# Reading a minibinder interface on a Vibrio DUF4123 protein

The surface covered here belongs to a DUF4123 domain-containing protein from Vibrio. It is built largely from loops, bordered by strand and helix, and mixes hydrophobic side chains with charged ones. A 71-residue minibinder lays its helices 1 and 2 across it.

Target sequence: MNKLKALMANDALNHWIVVDAIRVPDIEEQIYLHESTSEAFKLYDESPLQEFREQSPVIFQYFGAEGISEQLFNDFAFRTSSVMFSANVEVEPYRIFKHLQSLMVVNIDSKKTLLRFYSSKFWNSSIGKMAQSDIDTLLGPCQYIGWVNEDKELKVYQGKEVDEPNSNDEILNLNSSYFLELI

Starting binder: MSKEKKKRYEAAELLLSSAMQLVEDYKEEEDPENKEKTKEIIEKLLEIAENVKGFKSSKKAKKLLKAVKKQ

Structure prediction before any mutation:
Amino acid sequence: MNKLKALMANDALNHWIVVDAIRVPDIEEQIYLHESTSEAFKLYDESPLQEFREQSPVIFQYFGAEGISEQLFNDFAFRTSSVMFSANVEVEPYRIFKHLQSLMVVNIDSKKTLLRFYSSKFWNSSIGKMAQSDIDTLLGPCQYIGWVNEDKELKVYQGKEVDEPNSNDEILNLNSSYFLELI
Amino acid sequence: MSKEKKKRYEAAELLLSSAMQLVEDYKEEEDPENKEKTKEIIEKLLEIAENVKGFKSSKKAKKLLKAVKKQ
Repeated sequence: MNKLKALMANDALNHWIVVDAIRVPDIEEQIYLHESTSEAFKLYDESPLQEFREQSPVIFQYFGAEGISEQLFNDFAFRTSSVMFSANVEVEPYRIFKHLQSLMVVNIDSKKTLLRFYSSKFWNSSIGKMAQSDIDTLLGPCQYIGWVNEDKELKVYQGKEVDEPNSNDEILNLNSSYFLELI
Repeated sequence: MSKEKKKRYEAAELLLSSAMQLVEDYKEEEDPENKEKTKEIIEKLLEIAENVKGFKSSKKAKKLLKAVKKQ
């Protein structure tokens, strides 16, 4: 809780939460009730998965609403199915959305794979096992990735200050051998 | 095969990959209520993917998800 408050107090950052709406089926209602100035966006929109839009992860900008933070730390489904991304205020929100959308389907060993990057367990188990180049790929324009672990502690990975990554229309590759467990 | 049908098959395969990733969560979960919730989500994703007409899931995916159902 204190670590989250410190992160939210940084006026140089905007914060975004991605939530697995299959596991948290009332997430759009929770956003409406607690973060009413924020809009919910569906990551499957304008993608190969658009037909399954009802099962799409949801992204919204997080402004520190207590109702959301209570769920993030205390509700099993919310805690285990949500991940926060923080980026400098100069990064356009559309770049954040497109980046997170690009993370949904990645290549692992040349196989298209739906990556559950919005699972806190994914980050808790993988952050120490993946190559730096894969971490940089997953961060994109973001400076921080945050998740709540099994002990209900916010874990935060701080990215390095690097040049803006090159973008293209190619599906991203994850190359660490750890990811072979996902296919 | 039509373009639309090919997109639907790809989406179904991607949904199966999500269900396969959840199997590890299911195996590791010790709380009975949380374990049951995880299993229900796996079964829902399986059902959605299998309802894509004509879709054939991979043998590896079928085998792994069948093992979860038997527990």

All structures and binding effects described here are computed predictions, not laboratory measurements. Each design alters the reference, meaning the best binder so far, and is compared with it. Changes are always to the binder.

## The Phe76 rim and the Leu114 strand

Glu29→Gln ranks lower than the starting binder. This loop residue rests against target Phe76 as either acid or amide, while the distant binder Glu10 loses its packing against target Lys112. The local contacts do not explain the drop.

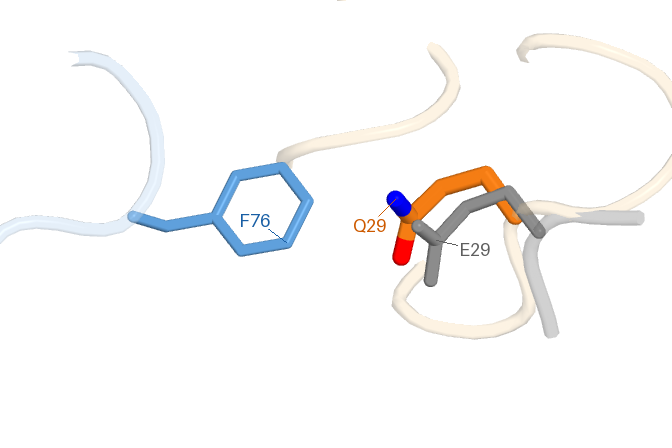
Glu29→Gln near target Phe76, with the old side chain gray, the new one orange and target residues blue. Dashes in these pictures mark polar contacts in a single prediction; some don't hold up in repeat predictions, and the text doesn't count them.

Ser18→Ala + Gln21→Glu comes out behind in the prediction. In the reference, these helix 1 residues meet target Leu114: Ser18 touches it, and Gln21 hydrogen-bonds to its backbone while leaning on target Arg116. The variant has no reliable placement. Removing a hydroxyl or an amide donor could matter, but the two changes cannot be separated.

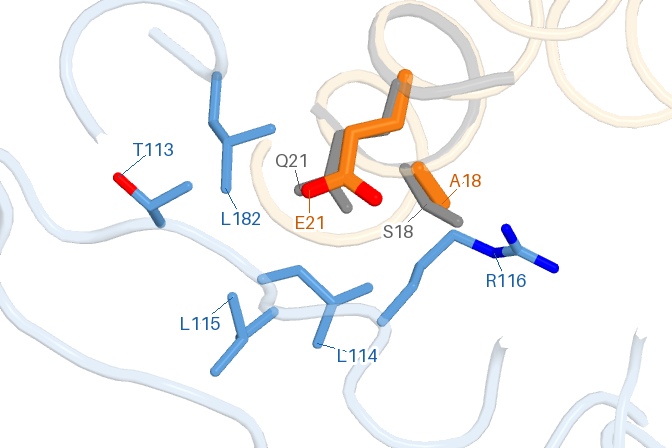
Ser18→Ala + Gln21→Glu laid onto the earlier pose, near target Thr113, Leu114 and Arg116.

For Leu14→Asp, the predicted effect is strongly negative. Leu14, on helix 1, nestles among target Val105, Lys112, Thr113 and Leu114, whereas the aspartate design cannot be positioned with confidence. A short, charged side chain probably covers this largely nonpolar patch poorly and is costly to strip of water.

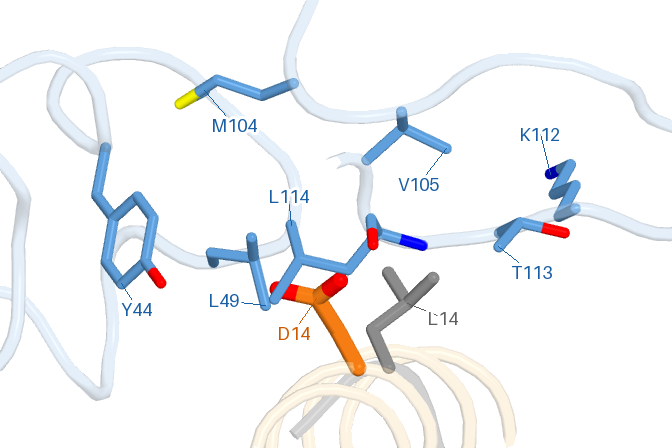
Leu14→Asp laid onto the earlier pose, near target Val105, Lys112, Thr113 and Leu114.

Asn34→Gln is inferior by the score. The longer amide on helix 2 still touches target Phe76. Elsewhere, binder Ser18 gains contact with target Arg116 and binder Glu10 stops packing on target Lys112, leaving no clear cause for the loss.

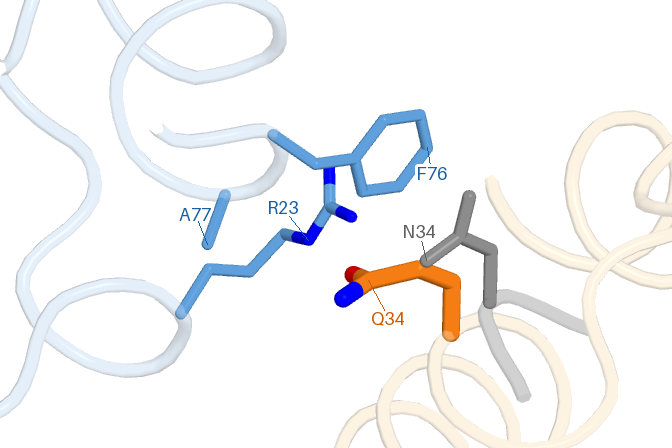
Asn34→Gln beside target Arg23, Phe76 and Ala77.

## Helix 1, from Phe52 to Lys121

Leu15→Glu ranks about level with the reference, which stays in place. Like leucine, glutamate lies against target Phe52, and it also packs against and hydrogen-bonds to target Tyr44. Farther along, binder Asp25 and Glu28 give up their salt bridges to target Lys121 while binder Tyr26 bonds to target Arg23. Gains and losses may roughly cancel.

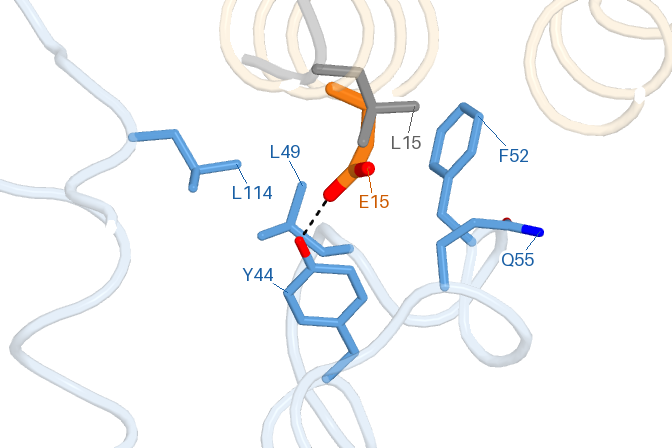
Leu15→Glu among target Tyr44, Leu49, Phe52 and Leu114.

With Glu28→Pro, the predicted effect is negative. Glu28 pairs with target Lys121 at the end of helix 1, but proline makes no lasting contact, and binder Asp25 also loses its bridge. Proline lacks both the charge and a backbone NH, so it may disturb the helix end, leaving binder Lys27 unfavorably close to that same target lysine.

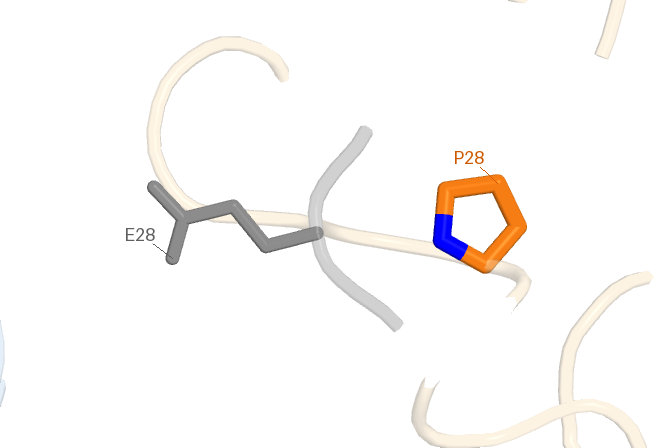
Glu28→Pro with the old binder laid onto the new pose and no target residue near enough to draw.

Asp25→Glu + Ile41→Lys comes out far ahead in the prediction and becomes the reference. Asp25 pairs with target Lys121; the longer glutamate instead forms salt bridges with target Arg23 and Arg116 and a hydrogen bond with Ser119. On helix 2, Ile41 touches target Ile22 and Arg23; lysine lays its carbon chain along Ile22 and Pro25 and hydrogen-bonds to the backbone of target Glu54.

The binder also shifts, bringing its Leu15 against target Leu49 and Leu114. Longer reach plausibly helps at both positions, but neither change can be credited alone.

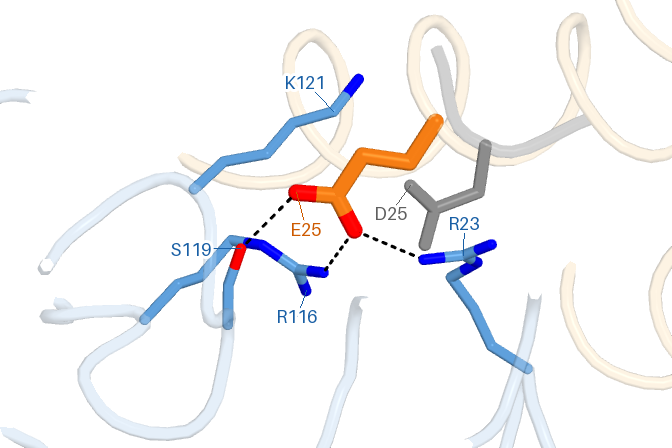
Asp25→Glu with the old binder laid onto the new pose, near target Arg23, Arg116, Ser119 and Lys121.

Leu15→Phe ranks much lower. Leucine now sits in a pocket lined by target Tyr44, Leu49, Phe52 and Leu114, and with phenylalanine no dependable pose emerges. The ring is hydrophobic but may be too broad and rigid for this space.

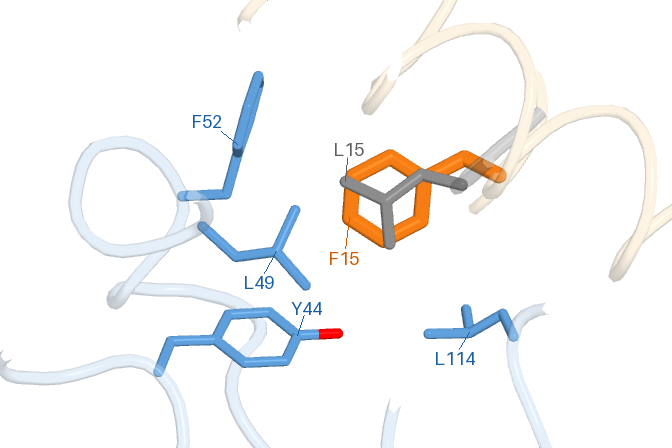
Leu15→Phe among target Tyr44, Leu49, Phe52 and Leu114.

## Around the Pro48–Gln55 loop and Arg116

Val52→Met is superior by the score and is carried forward. Valine, in the loop after helix 2, only grazes target Glu51, whereas methionine settles against both Glu51 and Phe52. Binder Lys7 and Ala11 also meet target Pro48, and Ala11 reaches Leu49. The long, flexible side chain seems to help seat this end of the binder.

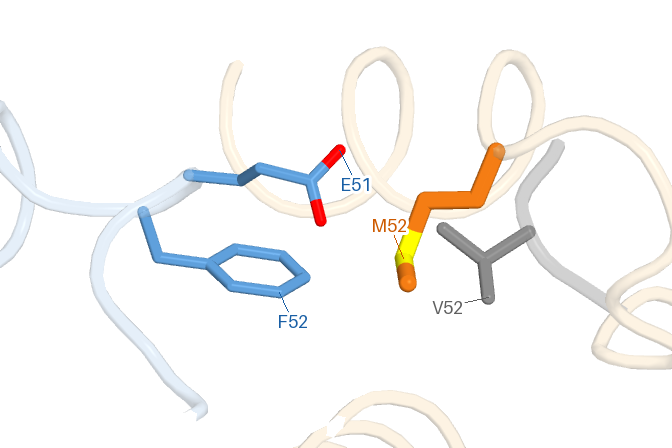
Val52→Met beside target Glu51 and Phe52.

On this new reference, Leu15→Phe falls far behind in the prediction. The ring keeps target Phe52 and Leu114 but trades Leu49 for Tyr44 and Gln55. The binder moves, and its Glu10 loses the salt bridge to target Lys112, suggesting that making room for the ring disrupts neighboring contacts.

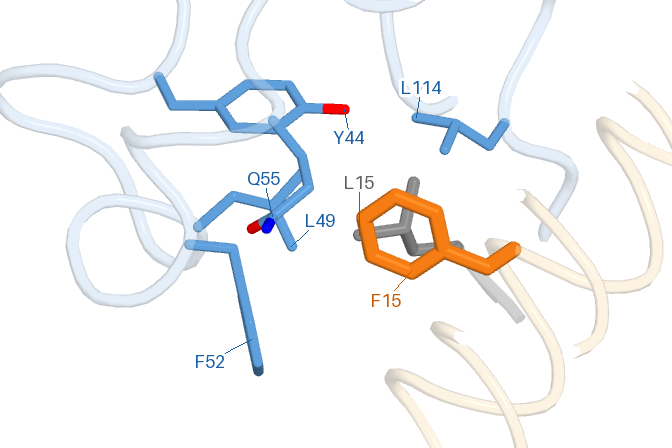
Leu15→Phe with target Tyr44, Leu49, Phe52, Gln55 and Leu114.

Ser18→Glu has a strongly negative predicted effect. Serine fits against target Leu114 and Arg116. Glutamate keeps those contacts and adds a salt bridge to Arg116 and a hydrogen bond to target Tyr118, but lies near the like charge of target Asp20. The binder shifts, its Ala11 leaving target Pro48 and Leu49. Repulsion and extra bulk may outweigh the new bonds.

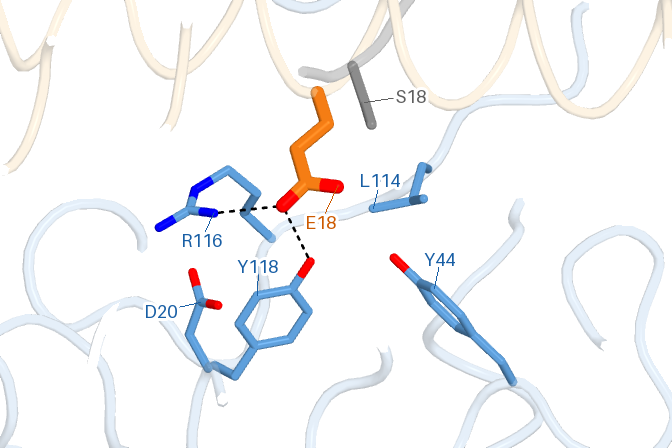
Ser18→Glu near target Asp20, Leu114, Arg116 and Tyr118.

Ile48→Leu makes no appreciable difference to the ranking and is not kept. Isoleucine on helix 2 touches target Glu51 and Phe52, while leucine retains only Phe52. Binder Arg8 picks up Glu51 as contacts with target Pro48 and Leu49 fade. Either isomer apparently covers the aromatic ring adequately.

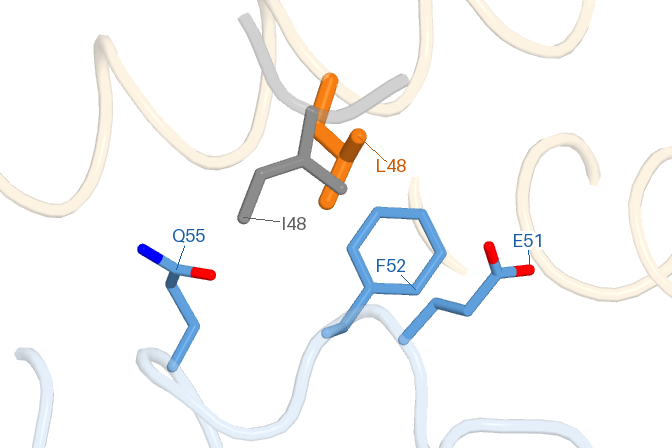
Ile48→Leu beside target Glu51, Phe52 and Gln55.

Lys44→Tyr is markedly inferior by the score. The helix 2 lysine lies along target Gln55, and the tyrosine design yields no trustworthy arrangement. A stiff ring may fit badly here, or the positive charge may be missed near target Glu54; the contacts cannot tell us which.

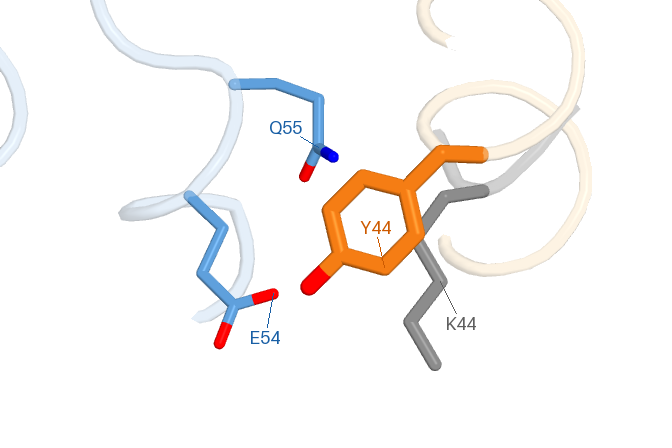
Lys44→Tyr laid onto the earlier pose, near target Glu54 and Gln55.

Leu22→Gln ranks lower. Both side chains extend from helix 1 to target Ile22, Arg23 and Arg116, and glutamine adds a hydrogen bond to target Asp20. That bond may not repay the cost of burying an amide where leucine suits the isoleucine and the arginines' carbon stems. Contacts with target Pro48 also disappear.

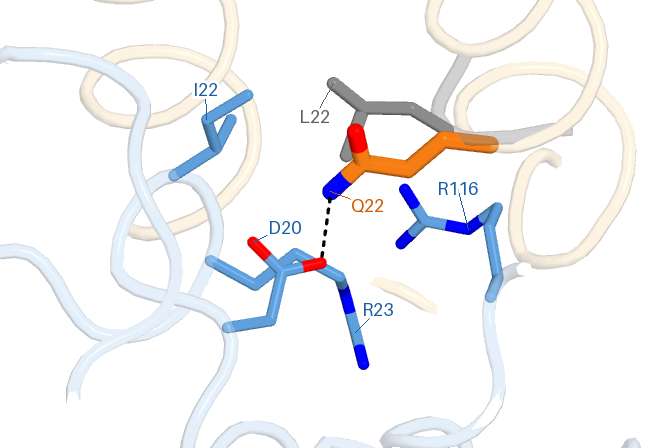
Leu22→Gln among target Asp20, Ile22, Arg23 and Arg116.

## The Leu49 and Phe52 patch

Ala11→Leu + Leu15→Phe comes out far behind in the prediction. Ala11 fits closely against target Pro48 and Leu49, one helical turn from Leu15, and enlarging both leaves the binder's placement uncertain. Crowding is plausible, but phenylalanine alone already fares very poorly, so the effect of Leu11 is unknown.

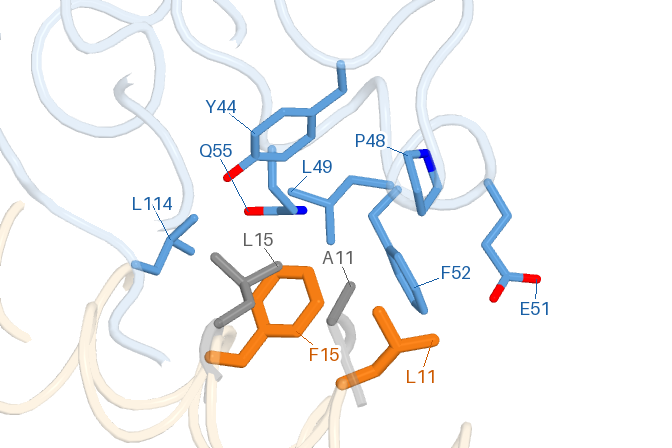
Ala11→Leu + Leu15→Phe near target Pro48, Leu49, Phe52 and Leu114.

The predicted effect of Ala49→Met is positive, and this design becomes the reference. Both residues touch target Phe52 from helix 2, while binder Met52 now loses contact with that ring. Methionine may cover it more fully than alanine can, though no new contact accounts for the gain.

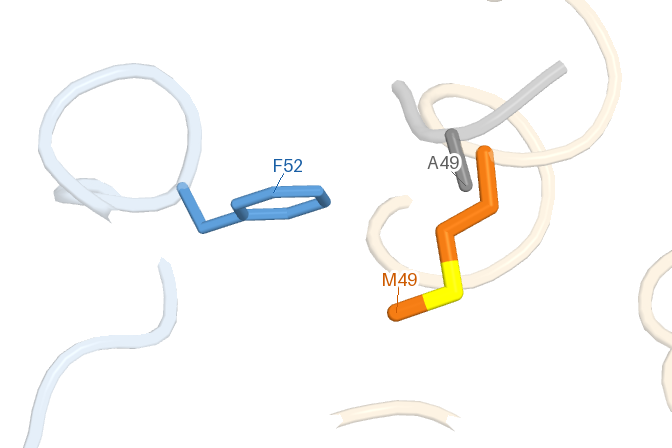
Ala49→Met beside target Phe52.

With Met49 in place, Leu15→Phe ranks lower. The ring keeps leucine's contacts with target Leu49, Phe52 and Leu114 and adds Tyr44, but binder Lys7 and Ala11 come away from target Pro48. The penalty is smaller than on earlier references, yet again suggests that the ring fits at its neighbors' expense.

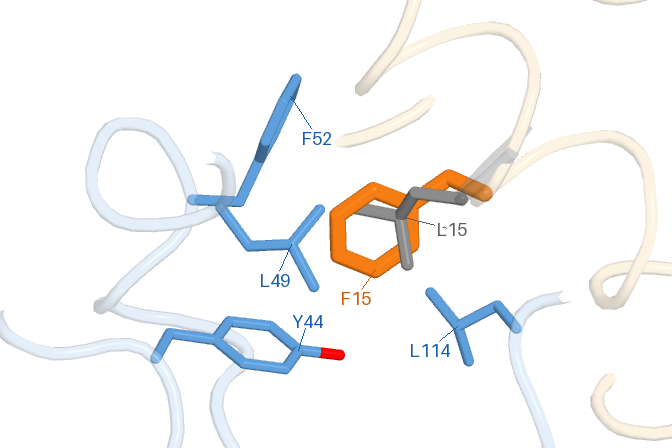
Leu15→Phe in the Met49 binder, among target Tyr44, Leu49, Phe52 and Leu114.

## The interface as a whole

The best design carries Asp25→Glu + Ile41→Lys + Ala49→Met + Val52→Met. It ranks far higher than the starting binder, and its interface is predicted with confidence.

Final binder: MSKEKKKRYEAAELLLSSAMQLVEEYKEEEDPENKEKTKEKIEKLLEIMENMKGFKSSKKAKKLLKAVKKQ

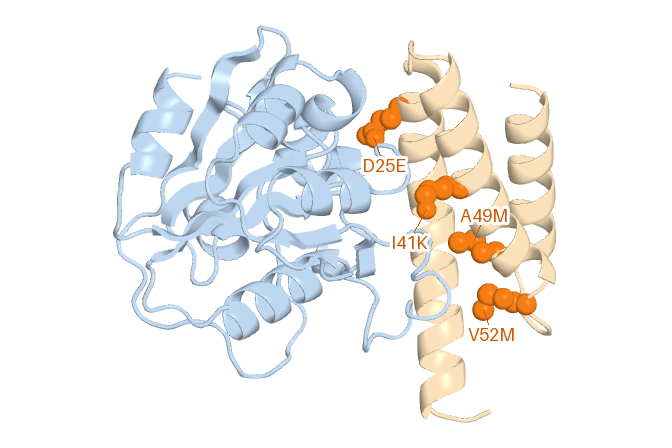
The whole final complex, with the target pale blue, the binder pale orange and side chains that differ from the start as orange spheres.

The predictions favor aliphatic side chains over this target's nonpolar patches: binder Leu14 against Val105 and Leu114, Leu15 among Leu49, Phe52 and Leu114, and Leu22 against Ile22. Around the target's Glu51 and Phe52 they favor methionine at binder positions 49 and 52, with isoleucine or leucine at 48. Glutamate at 15 is tolerated in the starting design, so shape may matter more there than hydrophobicity.

Charge is favored where it finds a suitable partner. Binder Glu25 reaches target Arg23 and Arg116, and binder Lys41 reaches the backbone of target Glu54, a combination supported only as a pair. Binder Glu28 meets target Lys121, and the small Ser18 fits beside target Leu114.

The predictions argue against acids at binder positions 14 and 18, phenylalanine at 15, tyrosine at 44, proline at 28, and glutamine at 22, 29 or 34. On this surface, an added hydrogen bond or salt bridge does not by itself improve predicted binding, especially when the surrounding packing suffers.